# Nanobody design against a DUF7352 domain-containing protein

The target was the DUF7352 domain-containing protein from Deinococcus sp. Leaf326.

Target sequence: MTPDPHHIQKYQLLVESSLAIPLSPQAEVIFVSITGPQHTPTIWVRVDRADLTPRVQRAFVLVRNGMPFPSSAQYRGTIAGPFRGPDGNFATRHVVEWPR

Starting nanobody, numbered sequentially rather than by an antibody scheme: QVQLQESGGGLVQAGGSLRLSCAASGTISSDSLMGWYRQAPGKEREFVAAILGTTPKMYADSVKGRFTISRDNAKNTVYLQMNSLKPEDTAVYYCAVNLFDESTNVAYQYWGQGTQVTVSS

Backbone model:
């Protein structure tokens, strides 16, 4: 009997712009959102428990709406607030992934 | 726990060159993501370049071909070689390191204090 291999793992991003996360090359970002009382940007990743491929550092960037990002980066999702700036306004962040 | 100190900024004429350094104190992994960002007066902080371990990862389109990021893991130091400088490169340049905590699946970012680069025409 083969166990059910997939589960969804969240990763909270206490960053302003870019970060690297050790993930399987085969892991897929399936959703982006806000979590927790601090309204933390979060990515949700489908992982395969049977995947024994060594993890690599995968790099992501939070891009403000209207700001450019390199053409080689892949879009992963949009968080439409509530990122509050110093003035209290909500802000949008697009999550993109830099190539490996 | 991690402290970053930038140096190498200054005043330079357009077309000139500067080399910025960012020394990290504390424990950081040799495969961490480090980068340079900049903020000009009245503008939002923008991405300049990032390096993953010792491999350059990404450059902003506005600096590609003119700036080179590198890292000396033995000295825990990242560099930004800036050539063919333009007045629009005038900004405070910040170094940052990104750390990942596997026990919580949380990513963190630490910043240096910044170094001023001024490019006169």
């Amino acid at each position: 009997m083969t166990p059910d291999p997939h589960h969804i793992q969240k990763y909270q991003l206490l960053v302003e712009s870019s970060l690297a996360i050790p993930l399987s090359p085969q892991a897929e970002v399936i959703f982006v959102s806000i979590t927790g009382p601090q309204h933390t940007p979060t990515i949700w990743v489908r992982v395969d428990r049977a995947d024994l491929t060594p993890r690599v550092q995968r790099a992501f960037v939070l891009v403000r709406n209207g700001m450019p990002f390199p053409s080689s980066a892949q879009y992963r999702g949009t968080i439409a607030g509530p990122f509050r700036g110093p003035d209290g306004n909500f802000a949008t962040r697009h999550v993109v992934e830099w190539p490996r | 726990q991690v402290q970053l100190q930038e140096s190498g900024g200054g005043l330079v004429q357009a077309g000139g060159s500067l080399r910025l350094s960012c020394a990290a104190s504390g424990t950081i992994s040799s495969d961490s993501l480090m980068g340079w960002y900049r903020q000009a007066p009245g503008k939002e902080r923008e991405f300049v370049a990032a390096i993953l371990g010792t491999t350059p990862k990404m450059y902003a389109d506005s600096v590609k071909g003119r700036f080179t990021i590198s890292r000396d893991n033995a000295k825990n130091t990242v560099y930004l070689q800036m050539n063919s400088l333009k007045p629009e490169d005038t900004a405070v340049y910040y170094c940052a390191v990104n750390l990942f905590d596997e026990s919580t699946n949380v990513a963190y970012q630490y910043w240096g204090q910044g170094t001023q680069v001024t490019v006169s025409s």

All structures and binding effects described here were computed predictions, not laboratory measurements.

## Step 1: Asn98Tyr + Val106Ser

In the binder's CDR3, Asn98 hydrogen-bonded to the backbone of target Ser18 and touched Leu19, while Val106 lay against target Gln12 and Leu14. Taken together, the edits appeared to strongly disfavor predicted binding. No reliable pose emerged, and the starting design remained the incumbent. Tyrosine may have been too bulky beside the target strand, and serine offered less nonpolar surface than valine.

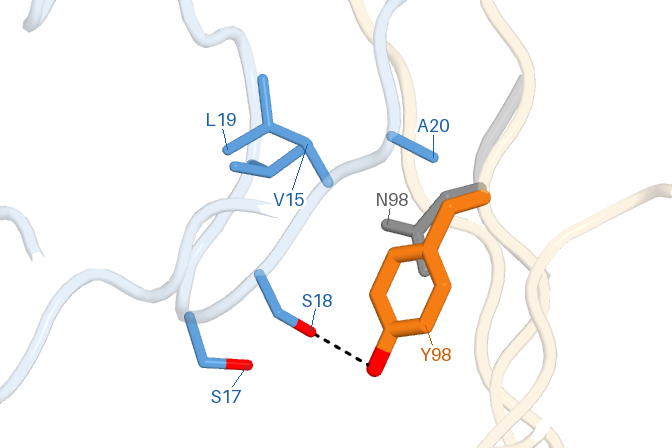
Asn98Tyr beside target Ser18, Leu19 and Ala20, with the old side chain gray, the new one orange and target residues blue. Dashes in these pictures mark polar contacts in a single prediction; the text follows the consensus of the predictions, so the two can differ.

## Step 2: Lys57Val + Tyr108Asp

Lys57 in CDR2 rested on target Trp98 and hydrogen-bonded to the Pro99 backbone. Tyr108 in CDR3 covered target Leu14. Compared with the incumbent, the pair was predicted to reduce affinity sharply. The new contacts were uncertain, but valine could not supply a side-chain hydrogen bond, and a charged aspartate probably suited the leucine poorly.

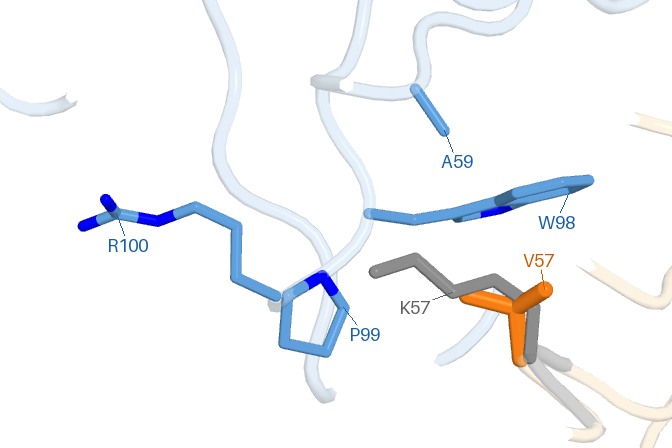
Lys57Val near target Trp98 and Pro99, overlaid on the earlier design's pose.

## Step 3: Tyr108Phe + Gln109Asn

Binder Tyr108 touched target Leu14, and its CDR3 neighbor Gln109 met target Val15 and hydrogen-bonded to the Glu16 backbone. With this variant, binding was expected to fall far below that of the incumbent. Although both edits were conservative, the binder could not be placed with confidence. The shorter asparagine may have failed to reach the backbone, but its effect was not isolated.

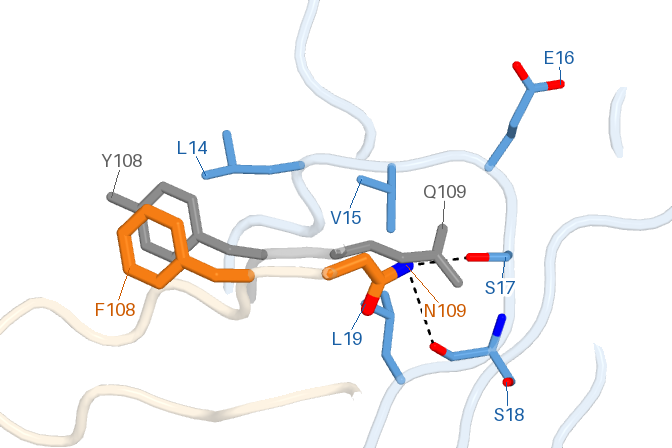
Tyr108Phe + Gln109Asn alongside target Leu14, Val15 and Glu16.

## Step 4: Ala50Ser + Phe100Trp

Ala50 in CDR2 sat against target Trp98, and Phe100 in CDR3 nestled among target Tyr11, Ile21 and Pro22. The variant was modelled as a severely compromised binder, with no dependable pose. Tryptophan may have overfilled the phenylalanine's site, or serine may have brought an unpaired hydroxyl into a nonpolar contact.

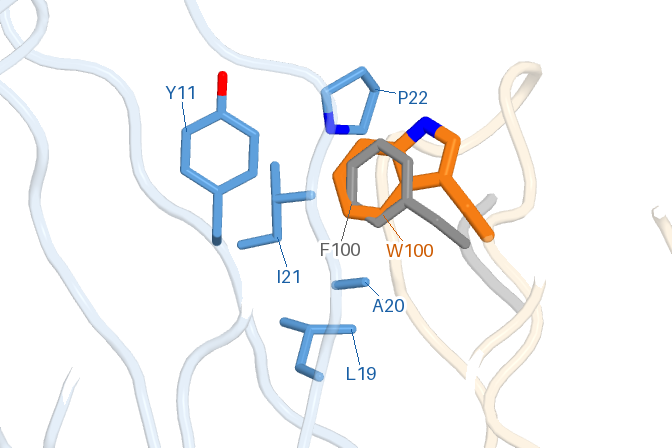
Phe100Trp among target Tyr11, Ile21 and Pro22.

## Step 5: Asn98Thr + Gln109Tyr

Both CDR3 amides hydrogen-bonded to the target backbone, Asn98 at Ser18 and Gln109 at Glu16. The variant's predicted grip was far looser than before, and its placement was unresolved. A branched threonine and a large tyrosine plausibly fitted this stretch of backbone less well than the amides had.

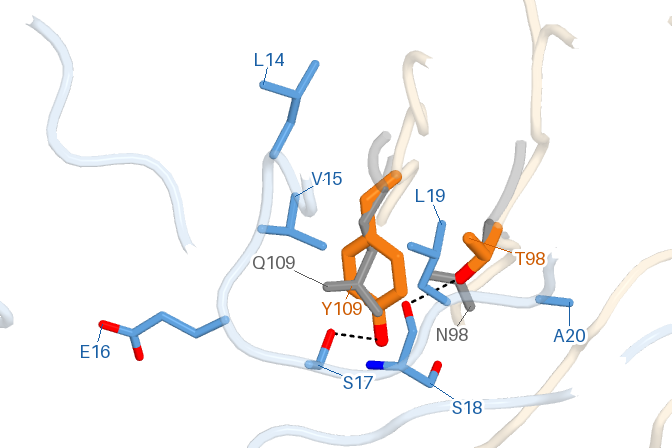
Asn98Thr + Gln109Tyr along target Leu14 through Ala20.

## Step 6: Met58Pro + Tyr108Trp

Met58 in CDR2 contacted target Pro70, Trp98 and Pro99, while binder Tyr108 lay on target Leu14. Following these edits, computed binding was enhanced, and the variant became the incumbent.

Pro58 kept target Pro70 and Trp98 but no longer reached Pro99, and Trp108 stayed on target Leu14. Elsewhere, binder Asp31 lost its hydrogen bond to target Gln57, and Val106 lost contact with target Gln12. The contacts alone did not explain the gain. Proline may have stiffened CDR2, or the larger indole may have covered the leucine better.

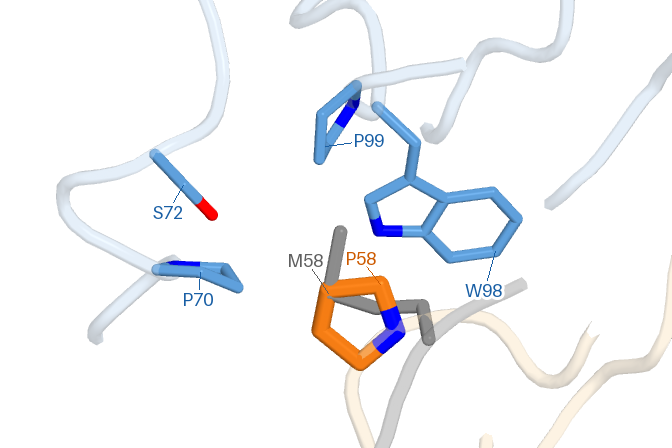
Met58Pro near target Pro70, Trp98 and Pro99.

## Step 7: Asp31Tyr + Phe100Tyr

Asp31 in CDR1 now only grazed target Gln57, and binder Phe100 still met target Tyr11, Ile21 and Pro22. As a pair, the edits appeared to weigh heavily against predicted binding. Each tyrosine kept its predecessor's partners, so the contacts gave no explanation. One possibility was the cost of burying a hydroxyl at position 100 in a largely nonpolar patch.

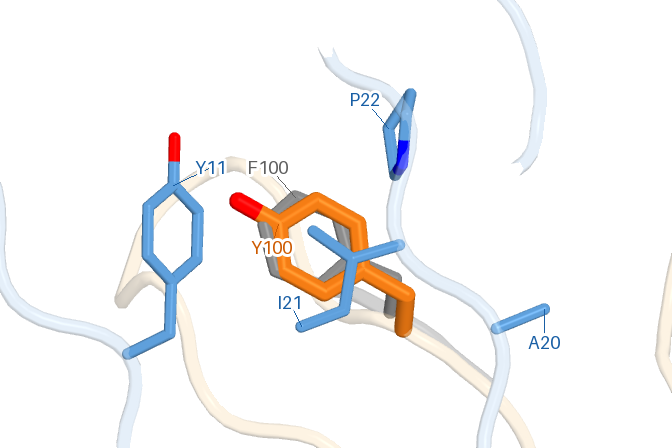
Phe100Tyr beside target Tyr11, Ile21 and Pro22.

## Step 8: Lys57Pro + Asn98Ser

Binder Lys57 engaged target Trp98 and the Pro99 backbone, and binder Asn98 engaged target Leu19 and the Ser18 backbone. Relative to the incumbent, the edits were predicted to reduce affinity.

Ser98 preserved both interactions, whereas Pro57 made no lasting contact. Binder Glu44, Phe47 and Leu52 picked up target Met67, Pro70 and Ala20, respectively, and Leu33 left target Ser18. Losing the lysine's packing and hydrogen bond was a likely cost that these shifts did not repay.

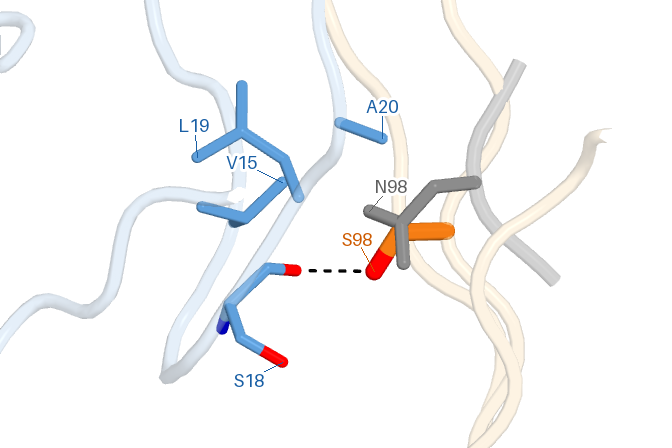
Asn98Ser next to target Ser18, Leu19 and Ala20.

## Step 9: Asp31Asn + Pro58Ala

Binder Asp31 brushed target Gln57, and Pro58 leaned on target Pro70 and Trp98. Once both were replaced, binding was expected to decrease greatly relative to the incumbent. Asn31 settled against Gln57 and binder Glu102 gained target Pro22, but Ala58 held only Trp98. The loss of the Pro70 contact, or of proline's rigidity, may have outweighed those additions.

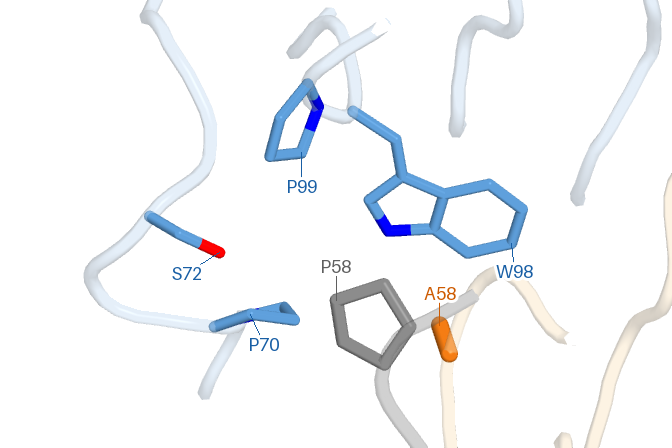
Pro58Ala near target Pro70 and Trp98.

## Step 10: Pro58Thr + Ala107Tyr

Binder Pro58 touched target Pro70 and Trp98. Ala107 in CDR3 paired its backbone with those of target Gln12 and Leu14 and contacted Leu13 and Leu19. In the prediction, the variant behaved as a much poorer binder and found no convincing pose. A tyrosine in so close a position could have pushed the paired backbones apart, although the lost proline may also have mattered.

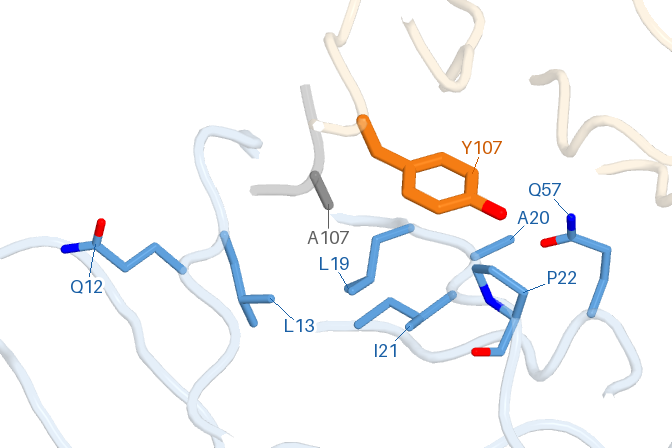
Ala107Tyr near target Gln12, Leu13 and Leu19, overlaid on the earlier design's pose.

## Step 11: Pro58Val + Asn105Ala

Binder Pro58 bridged target Pro70 and Trp98, while Asn105 in CDR3 lay against target Tyr11 and bonded backbone to backbone with Gln12. The variant's modelled hold on the target was much looser than before, with no trustworthy pose. Alanine could in principle keep the backbone bond, so reduced packing against Tyr11 or removal of the proline ring seemed likelier causes.

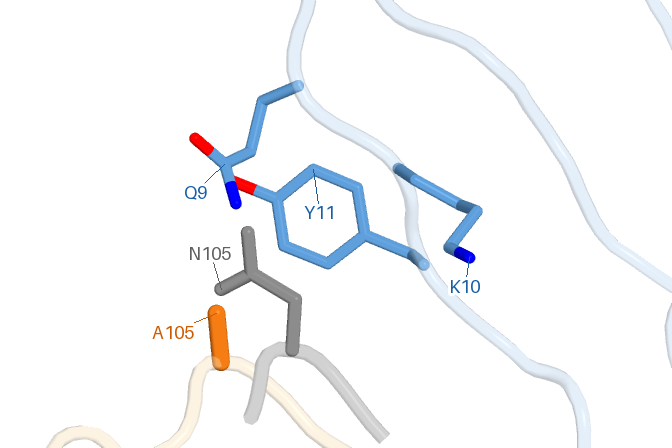
Asn105Ala beside target Gln9, Lys10 and Tyr11.

## Step 12: Glu102Asp + Ala107Val

Glu102 in CDR3 formed a salt bridge with target Arg55. Binder Ala107 touched target Leu13 and Leu19 while bonding to the Gln12 and Leu14 backbone. Following the edits, predicted binding was greatly enhanced, and this variant became the incumbent.

Asp102 kept the salt bridge. Val107 kept both backbone bonds and target Leu13, exchanging Leu19 for Val15 and Ile21. Binder Asn98 added a hydrogen bond to the backbone of target Ala20, and framework Tyr37 and Phe47 gained target Glu16 and Ser18, respectively, while binder Leu33 lost target Trp98. Valine favors extended strands and plausibly filled the hydrophobic space better, though its contribution could not be separated from the aspartate's.

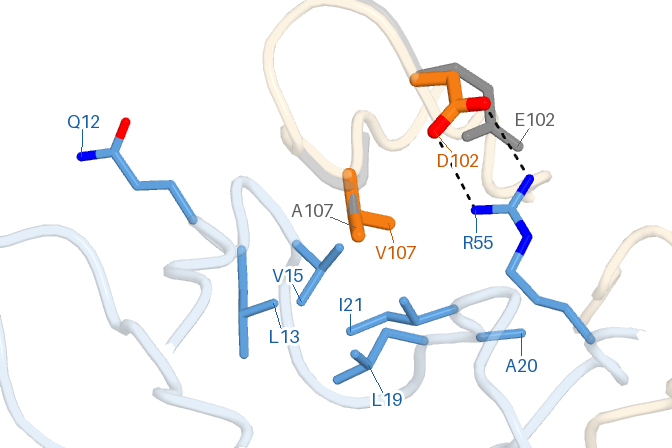
Glu102Asp + Ala107Val with target Leu13, Val15, Ile21 and Arg55.

## Step 13: Leu33Thr + Asn98Leu

Leu33 in CDR1 spanned target Ser18, Leu19 and Ala20, and binder Asn98 now hydrogen-bonded to the backbone at both ends of that segment. Together, the edits appeared highly unfavorable for computed binding, and no pose was well supported. Leucine could not make the amide's hydrogen bonds, and threonine probably covered less of the strand.

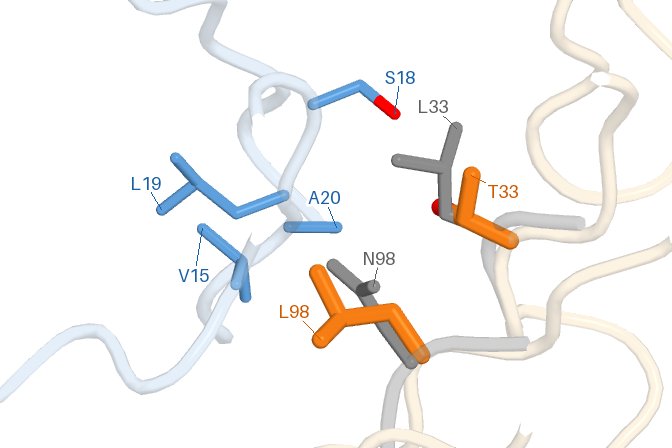
Leu33Thr + Asn98Leu by target Ser18, Leu19 and Ala20, overlaid on the earlier design's pose.

## Step 14: Leu33Phe + Phe100Pro

Binder Leu33 lay along target Ser18 through Ala20, and Phe100 now contacted target Tyr11 and Pro22. Against the incumbent, this pair was predicted to lower affinity substantially. The bound arrangement was uncertain. Phenylalanine may have crowded the strand, while proline removed an aromatic surface and could have distorted CDR3.

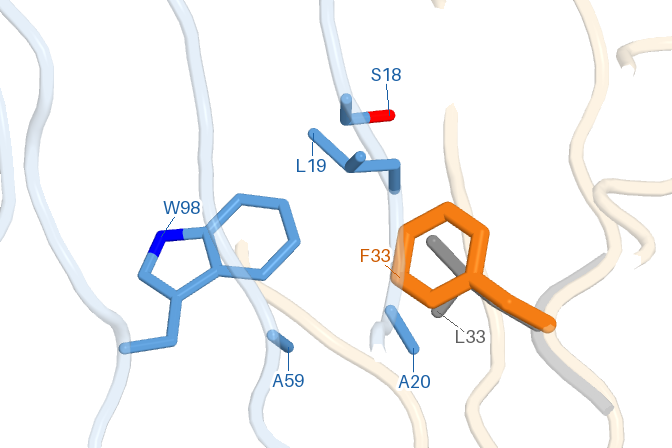
Leu33Phe near target Ser18, Leu19, Ala20 and Trp98.

## Step 15: Phe100Gly + Asp102Glu

Binder Phe100 rested on target Tyr11 and Pro22, and Asp102 paired with target Arg55. With both changed, binding was expected to drop far below the incumbent's, and the contacts could not be assigned reliably. Glutamate had formed the salt bridge in earlier designs, so suspicion fell more on glycine, which removed the ring and probably loosened the loop.

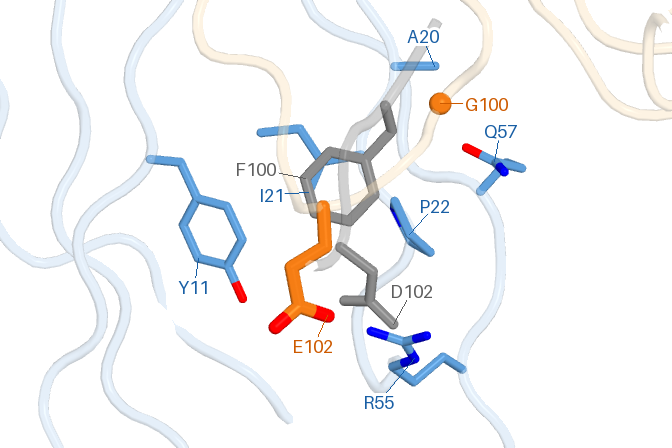
Phe100Gly + Asp102Glu near target Tyr11, Pro22 and Arg55, overlaid on the earlier design's pose.

## Step 16: Leu33Val + Leu52Ser

Binder Leu33 covered target Ser18 through Ala20, and Leu52 in CDR2 touched target Gln57. The variant was modelled as a far weaker binder without a credible pose. Shortening both leucines probably took away useful nonpolar packing.

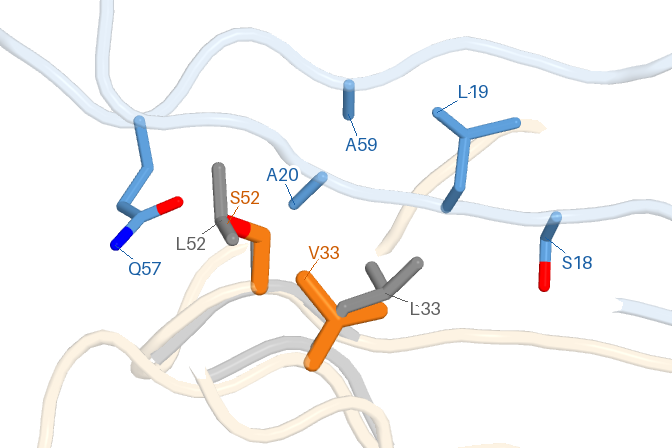
Leu33Val + Leu52Ser near target Ser18, Ala20 and Gln57, overlaid on the earlier design's pose.

## Step 17: Asp31Ser + Asn98Met

Binder Asp31 lay against target Gln57, while Asn98 touched target Leu19 and bonded to the Ser18 and Ala20 backbone. The variant's predicted grip was looser than before.

Ser31 scarcely reached Gln57, and Met98 kept Leu19 but neither hydrogen bond. Binder Tyr37 lost its contact with target Glu16 and its bond to the Ser18 backbone, and Phe47 also left Ser18. Methionine apparently fitted, but the thinner hydrogen-bond network was a likely cost.

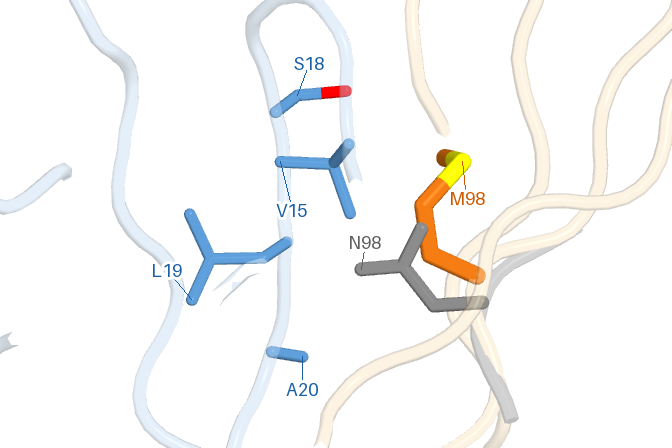
Asn98Met beside target Ser18, Leu19 and Ala20.

## The best design

The step 12 variant, carrying Met58Pro + Glu102Asp + Ala107Val + Tyr108Trp, finished as the best design. It was predicted to bind far better than the start, with a confidently modelled interface.

Final sequence: QVQLQESGGGLVQAGGSLRLSCAASGTISSDSLMGWYRQAPGKEREFVAAILGTTPKPYADSVKGRFTISRDNAKNTVYLQMNSLKPEDTAVYYCAVNLFDDSTNVVWQYWGQGTQVTVSS

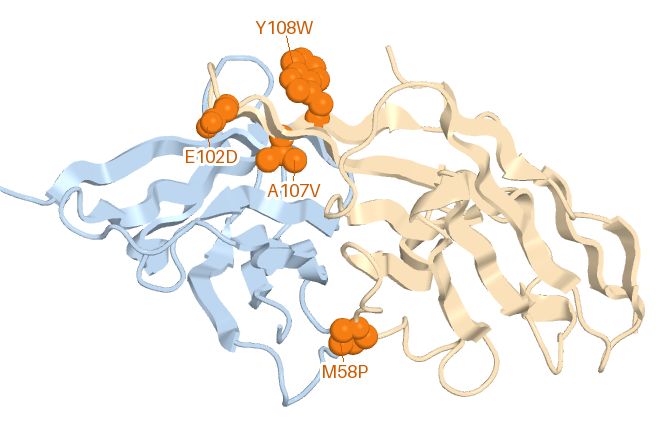
The whole final complex, with the target pale blue, the binder pale orange and side chains that differ from the start as orange spheres.

## What this target wants from a binder

The predictions favored a CDR3 that paired with the target strand at Gln12 and Leu14 through the backbones of Asn105, Val107 and Gln109. The best combination placed a compact, branched hydrophobic residue at binder position 107, tryptophan at 108 over target Leu14, and phenylalanine at 100 against target Tyr11 and Pro22. Binder Leu33 covered target Ser18 through Ala20, while Phe47, Ala50, Lys57 and Pro58 gathered around target Trp98.

The favored polar groups were amides at binder positions 98 and 109 for the target backbone, and aspartate at 102 for target Arg55. The unedited framework contributed Tyr37 hydrogen bonds to target Ser17 and Ser18, and salt bridges from Glu44 and Arg45 to target Arg64 and Glu16.

The predictions argued against replacing binder Leu33, Lys57, Pro58, Asn98, Phe100 or Gln109, and against a large ring at 107 or an acid at 108. Because every edit was tested with a partner, these single-position preferences remained inferences.